# Fitting a minibinder to an ECF sigma factor

A methionine lies on a helix of the target, with a tyrosine, a histidine and several positively charged side chains nearby. This patch belongs to an RNA polymerase sigma-70 factor of the ECF subfamily from Alteromonadales, and the design facing it is a helical minibinder of 72 residues. All structures and outcomes here are computed predictions, untested by experiment.

Target sequence: MQDTLAKVTQGAFKLALQILGQTADAQDVLQDSVSIAIVHKSAPKSSSVDFKPWFYRVVRNKSIDKLREQKRHQSDEFDDHVDHELDSKLALDPEQAAETTQLNLKIKAALAVLPQQQRELVLLKDYHQMSYLEIAEVLDIPKGTVMSGLHRARLALKTLLTETVGD

Starting binder: MTEEELEEIFDFLDEVLELLAEAGDPNEEKVLKEIEKIFAGKNNKEIEEGFEEFMEELTELYEKYKEKFESQ

The binder's first two helices meet the target around that methionine, Met147. Residues numbered above 100 belong to the target, and the rest to the binder. Each mutant is made from and compared with the baseline, the best design so far.

## 1. Phe10→Trp

Phe10, in the binder's first helix, rests against the target's Tyr132, Leu133, Lys143 and Met147. Does Phe10→Trp strengthen binding?

No, predicted binding gets weaker, and the starting design remains the baseline. The mutant cannot be placed reliably on the target, perhaps because tryptophan's double ring is too bulky here.

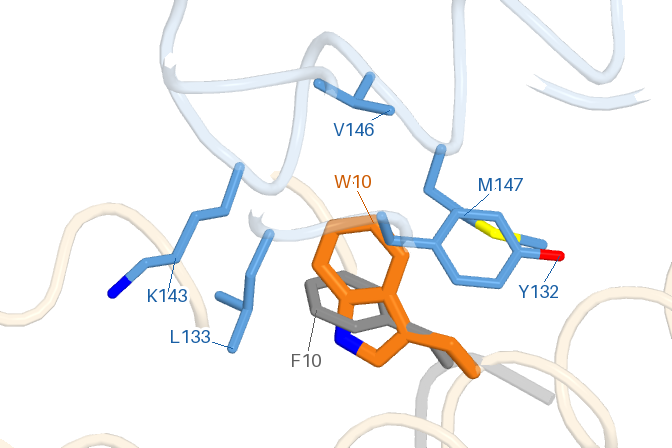
Phe10→Trp, with the old side chain in gray, the new one in orange, and target residues Tyr132, Leu133, Lys143, Val146 and Met147 in blue. The close-ups each come from a single predicted structure, whose polar contacts are dashed; the text follows the consensus of the predictions, so the two can differ.

## 2. Asp14→Met

One turn along, Asp14 hydrogen-bonds to the target's Tyr132 and forms a salt bridge with Arg154. Say we engineer in Asp14→Met: gain, loss, or no real change?

A predicted gain, and this becomes the baseline. Met14 lies against Tyr132, Met147, Leu150 and His151, while the binder's Asp11 gains a hydrogen bond to Tyr132 and Leu13 reaches Met147. Covering this largely nonpolar patch is probably worth more than the lost salt bridge.

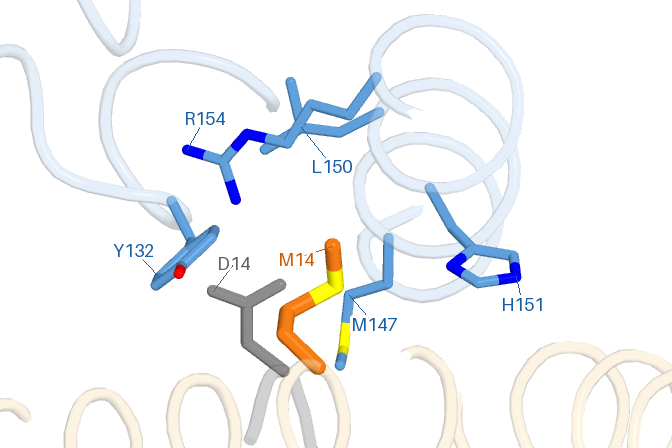
Asp14→Met beside the target's Tyr132, Met147, Leu150, His151 and Arg154.

## 3. Ala21→Lys

Ala21, late in the first helix, touches the target's Leu155. Would the Ala21→Lys mutant outcompete the baseline?

No, it is predicted to lose by a wide margin, and no dependable bound arrangement emerges. A long, charged side chain may not fit where a methyl group meets leucine.

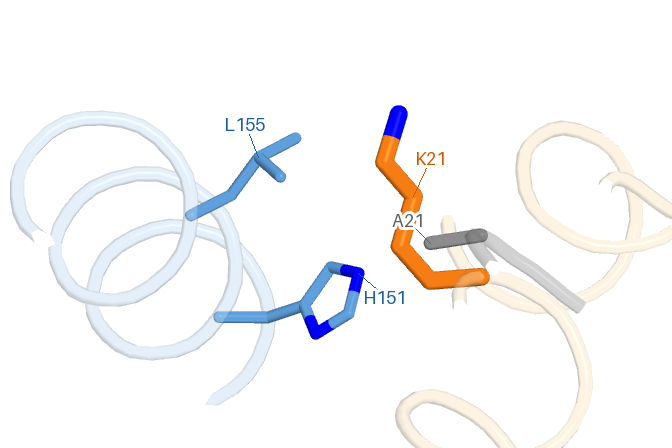
Ala21→Lys with the target's His151 and Leu155.

## 4. Met14→Arg

Met14 sits among the target's Tyr132, Met147, Leu150 and His151. How would you evaluate the effect of Met14→Arg on affinity?

Predicted affinity decreases sharply, and the binder's placement becomes uncertain. Arginine has the reach, but probably brings an unwelcome positive charge into a nonpolar patch near Arg154.

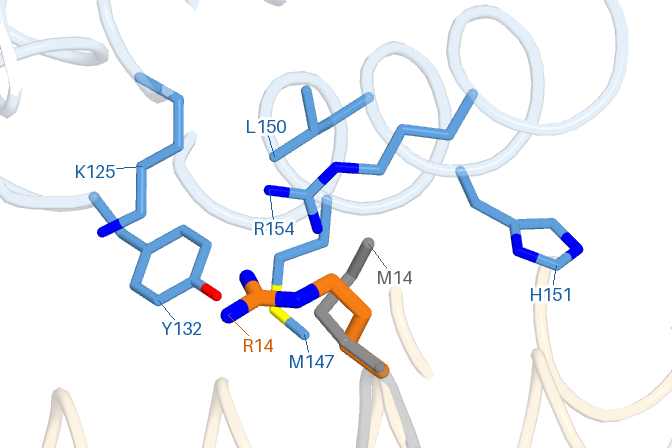
Met14→Arg laid onto the baseline's pose, near target residues including Tyr132, Met147 and Arg154.

## 5. Leu6→Arg and Leu17→Asp

In the first helix, Leu6 contacts the target's Leu133 and Leu17 leans on His151. So if we introduce Leu6→Arg and Leu17→Asp, does binding go down?

Yes, predicted binding drops steeply, leaving no trustworthy complex. Both replacements put a charge at a nonpolar contact, and either or both could be responsible.

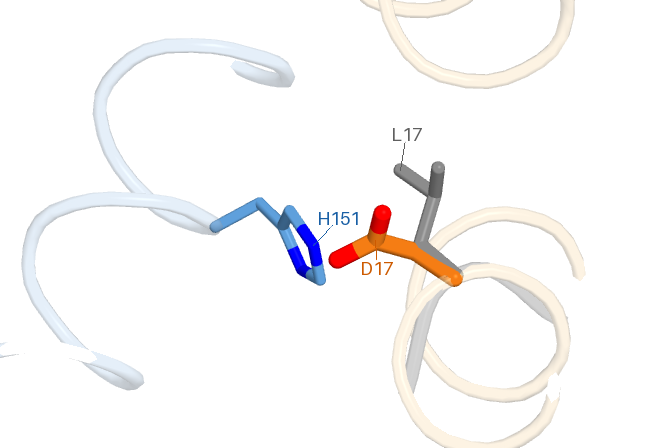
Leu17→Asp laid onto the baseline's pose beside the target's His151.

## 6. Leu17→Asn

The baseline still has Leu17 against the target's His151. What does Leu17→Asn alone do to affinity?

It lowers predicted affinity greatly, and the binder finds no settled position. Even an uncharged polar residue fares badly, which suggests that the histidine ring needs a hydrophobic partner here.

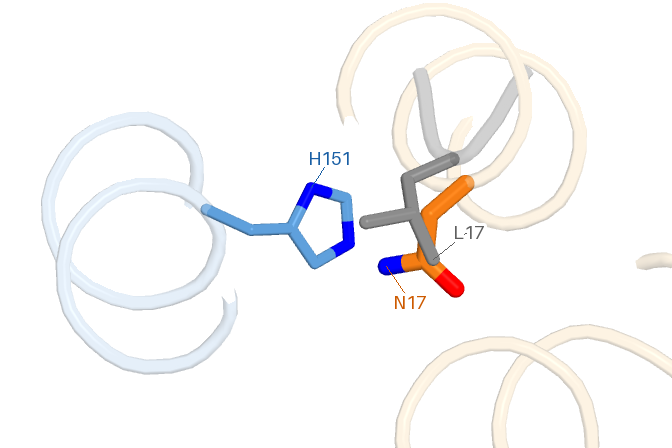
Leu17→Asn overlaid on the baseline's pose, with the target's His151.

## 7. Phe10→Met and Asn44→Glu

Phe10 sits at the target's Tyr132, Leu133, Lys143 and Met147, while Asn44, in a binder loop, has no lasting contact. Do Phe10→Met and Asn44→Glu strengthen binding?

Yes, predicted binding is much stronger, and both enter the baseline. Met10 keeps Tyr132, Lys143 and Met147 but gives up Leu133, and Glu44 finds no regular partner. Elsewhere, Leu6 now packs against Lys143, Asp11 against Tyr132 and Phe39 against Met147. Flexible methionine may let the helices settle closer, or the added negative charge may suit this basic site; the two effects cannot be separated.

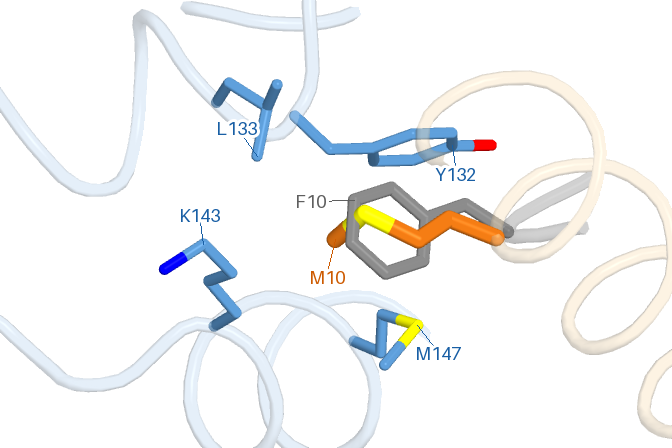
Phe10→Met among the target's Tyr132, Leu133, Lys143 and Met147.

## 8. Met14→Tyr

Met14 still covers the target's Tyr132, Met147, Leu150 and His151. Say we make Met14→Tyr: gain, loss, or no real change?

A large predicted loss, with no reliable fit to the target. A rigid ring probably cannot follow the contours that methionine does.

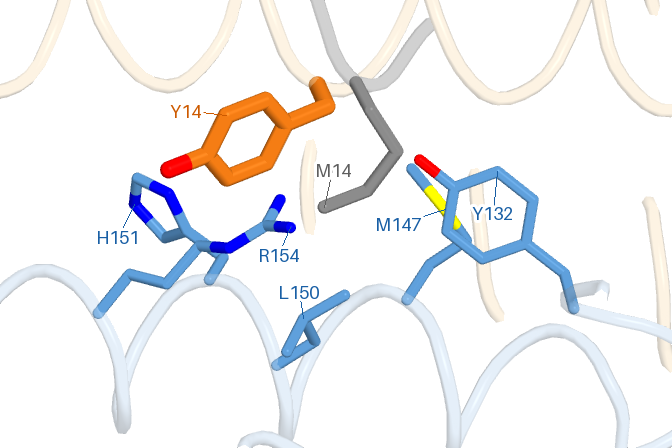
Met14→Tyr with the target's Tyr132, Met147, Leu150, His151 and Arg154.

## 9. Glu22→Leu and Asn43→Asp

Glu22 in the first helix only grazes the target's Lys158, and loop residue Asn43 has no consistent contact. Would a mutant with Glu22→Leu and Asn43→Asp outcompete the baseline?

Plausibly not; they are predicted to be evenly matched, so the baseline stays. Leu22 also just brushes Lys158 and Asp43 remains unengaged, so there seems little to gain or lose.

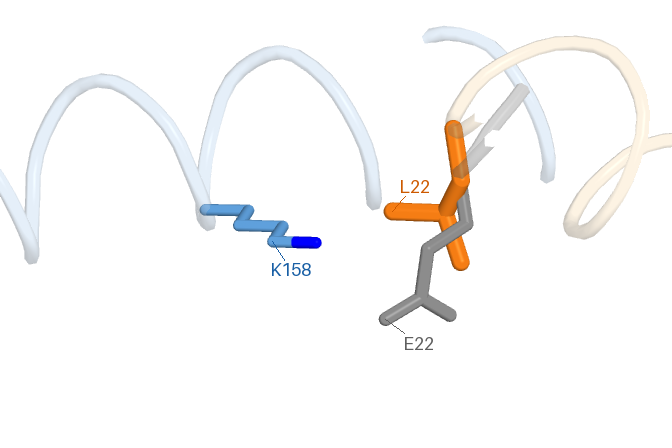
Glu22→Leu near the target's Lys158.

## 10. Glu3→Asp, Met14→Leu, Glu18→Met and Glu36→Lys

Glu3 touches the target's Leu133, Met14 fills its patch around Met147, and Glu18 skims His151. In the second helix, Glu36 hydrogen-bonds to Ser148. What is the combined effect of Glu3→Asp, Met14→Leu, Glu18→Met and Glu36→Lys?

Computed affinity decreases greatly, and the complex is poorly defined. Lys36 may repel the target's nearby Arg152, or branched Leu14 may fit badly, but no single replacement can be blamed.

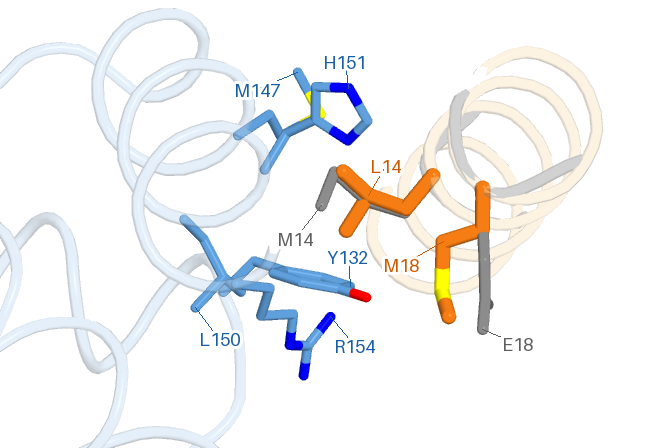
Met14→Leu and Glu18→Met laid onto the baseline's pose, with the target's Tyr132, Met147, Leu150, His151 and Arg154.

## 11. Phe39→Lys

Phe39, in the second helix, lies over the target's Lys143, Gly144 and Met147. If we introduce Phe39→Lys, does binding go down?

Yes, modelled binding drops a long way. The binder sits differently, and Lys39 keeps no hold on the target. The likely causes are the loss of a broad nonpolar ring and a new positive charge near Lys143.

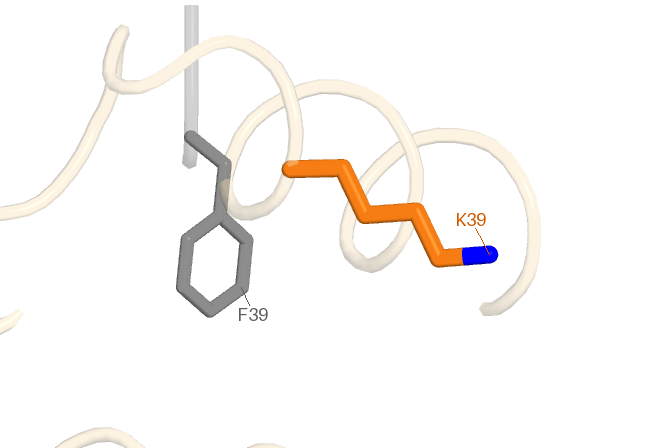
Phe39→Lys with the old binder laid onto the new pose, and no target residue close enough to draw.

## 12. Lys45→Glu

Lys45 is a loop residue without a stable target contact. What does Lys45→Glu do to affinity?

Nothing meaningful; predicted affinity holds steady, and the replacement is not kept. Glu45 is equally unengaged, suggesting that extra negative charge does not help just anywhere.

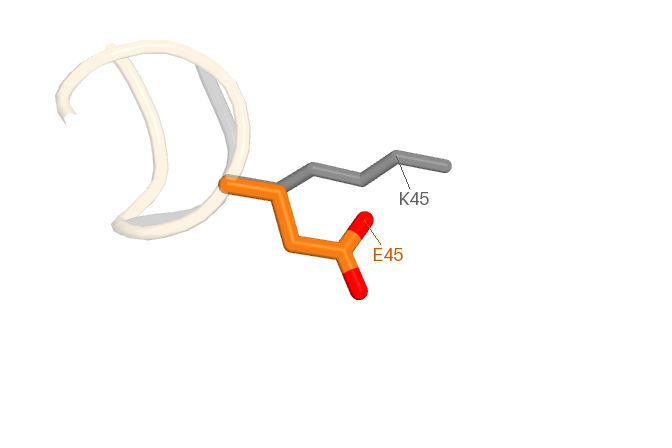
Lys45→Glu, with no target residue near enough to show.

## 13. Glu36→Val and Phe39→Lys

Glu36 bonds to the target's Ser148, and Phe39 covers Lys143, Gly144 and Met147. Does pairing Glu36→Val with Phe39→Lys strengthen binding?

No, predicted binding gets far weaker, without a credible docked position. Valine's side chain cannot make the hydrogen bond, but Phe39→Lys is very damaging alone, so valine's share is unknown.

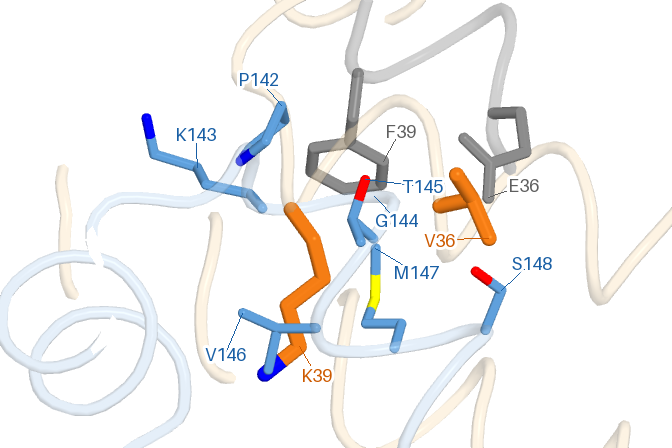
Glu36→Val and Phe39→Lys laid onto the baseline's pose, along target residues Pro142 to Ser148.

## 14. Glu7→Gln and Glu36→Lys

Glu7, in the first helix, nestles against the target, hydrogen-bonding to Ser131 and to the backbone of Tyr132 and Leu133. Glu36 bonds to Ser148. Say we engineer in Glu7→Gln and Glu36→Lys: gain, loss, or no real change?

A heavy predicted loss, with the binder's position left in doubt. Glutamine probably accepts those hydrogen bonds less well than a carboxylate, though the charge reversal at position 36 could also explain the result.

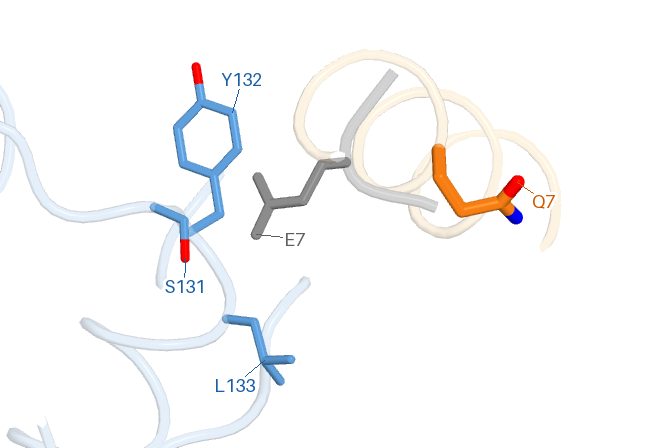
Glu7→Gln beside the target's Ser131, Tyr132 and Leu133.

## 15. Glu3→Leu and Glu36→Tyr

Glu3 rests on the target's Leu133, and Glu36 retains its bond to Ser148. Would a mutant with Glu3→Leu and Glu36→Tyr outcompete the baseline?

No, it is expected to lose badly, and it has no convincing placement. Tyrosine may be too large beside Ser148. Every mutant lacking Glu36 so far fares poorly, but each also carries another replacement.

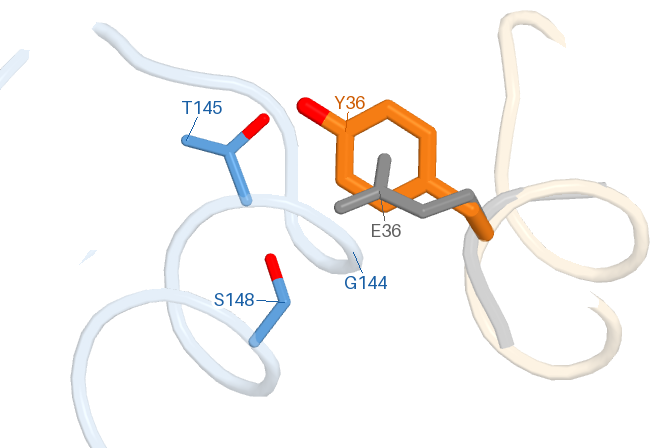
Glu36→Tyr laid onto the baseline's pose, with the target's Gly144, Thr145 and Ser148.

## 16. Leu13→Ile, Asn43→Asp, Glu60→Lys and Glu67→Lys

Leu13 in the first helix touches the target's Met147. Loop residue Asn43 and third-helix residues Glu60 and Glu67 make no sustained contact. How do Leu13→Ile, Asn43→Asp, Glu60→Lys and Glu67→Lys together affect affinity?

Predicted affinity increases, and all four join the baseline. Ile13 keeps Met147, Asp43 gains a backbone hydrogen bond with Lys143, and both new lysines stay off the interface. Ile35 reaches Gly144, Glu36 forms a salt bridge with Arg152, and Phe39 trades its packing against Gly144 for a hydrogen bond between their backbones. The second helix and loop may be better seated, but no one replacement earns the credit; Asn43→Asp brings no gain when paired with Glu22→Leu.

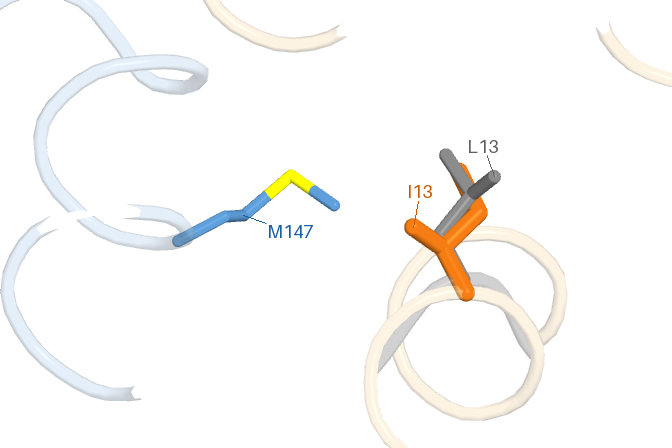
Leu13→Ile against the target's Met147.

## 17. Ile35→Val and Lys68→Leu

Ile35 in the second helix meets the target's Gly144 and Met147, while Lys68 in the third has no regular contact. So if we introduce Ile35→Val and Lys68→Leu, does binding go down?

No, predicted binding holds steady, and the baseline stays. Val35 keeps both contacts, Leu68 makes none that persists, and Leu6 loses touch with Lys143. A slightly smaller hydrophobic residue appears sufficient at position 35.

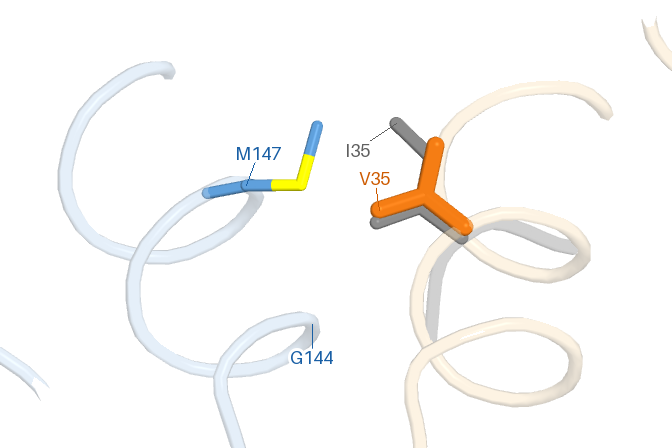
Ile35→Val with the target's Gly144 and Met147.

## What this target wants

The best design overall is mutant 16, predicted to bind far better than the start, with a confidently modelled interface. It carries Phe10→Met, Leu13→Ile, Asp14→Met, Asn43→Asp, Asn44→Glu, Glu60→Lys and Glu67→Lys.

Final binder: MTEEELEEIMDFIMEVLELLAEAGDPNEEKVLKEIEKIFAGKDEKEIEEGFEEFMEELTKLYEKYKKKFESQ

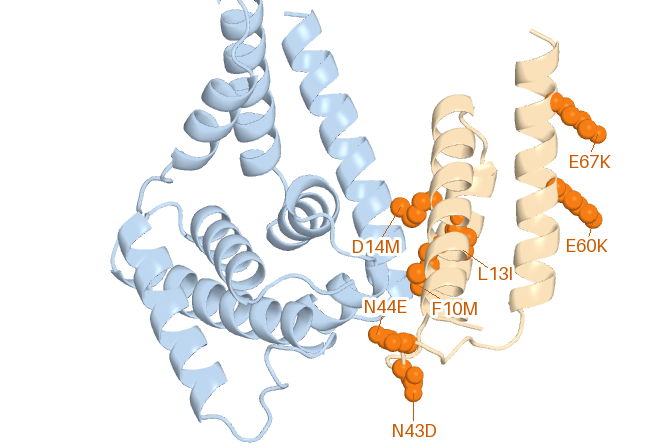
The final complex, with the target in pale blue, the binder in pale orange, and side chains that differ from the start as orange spheres.

The predictions favor a hydrophobic binder face over the target's Tyr132, Met147 and His151. Methionine at position 14 has the clearest support, beating aspartate, arginine and tyrosine in single replacements. Position 10 appears to suit methionine too, though that gain comes with a second replacement. Leucine at 17, small alanine at 21 and phenylalanine at 39 are worth keeping, while position 13 accepts leucine or isoleucine and 35 accepts isoleucine or valine.

Around that face, the models favor carboxylates with specific partners: Glu7 at the target's Ser131 and the adjoining backbone, and Glu36 at Ser148 and Arg152. Neither is tested alone, so this advice is less certain. The binder's loop adds backbone hydrogen bonds with Lys143.

The predictions argue against larger rings, such as tryptophan at 10 or tyrosine at 14, against polar side chains at 17, and against positive charge at 14, 21, 39 and possibly 36.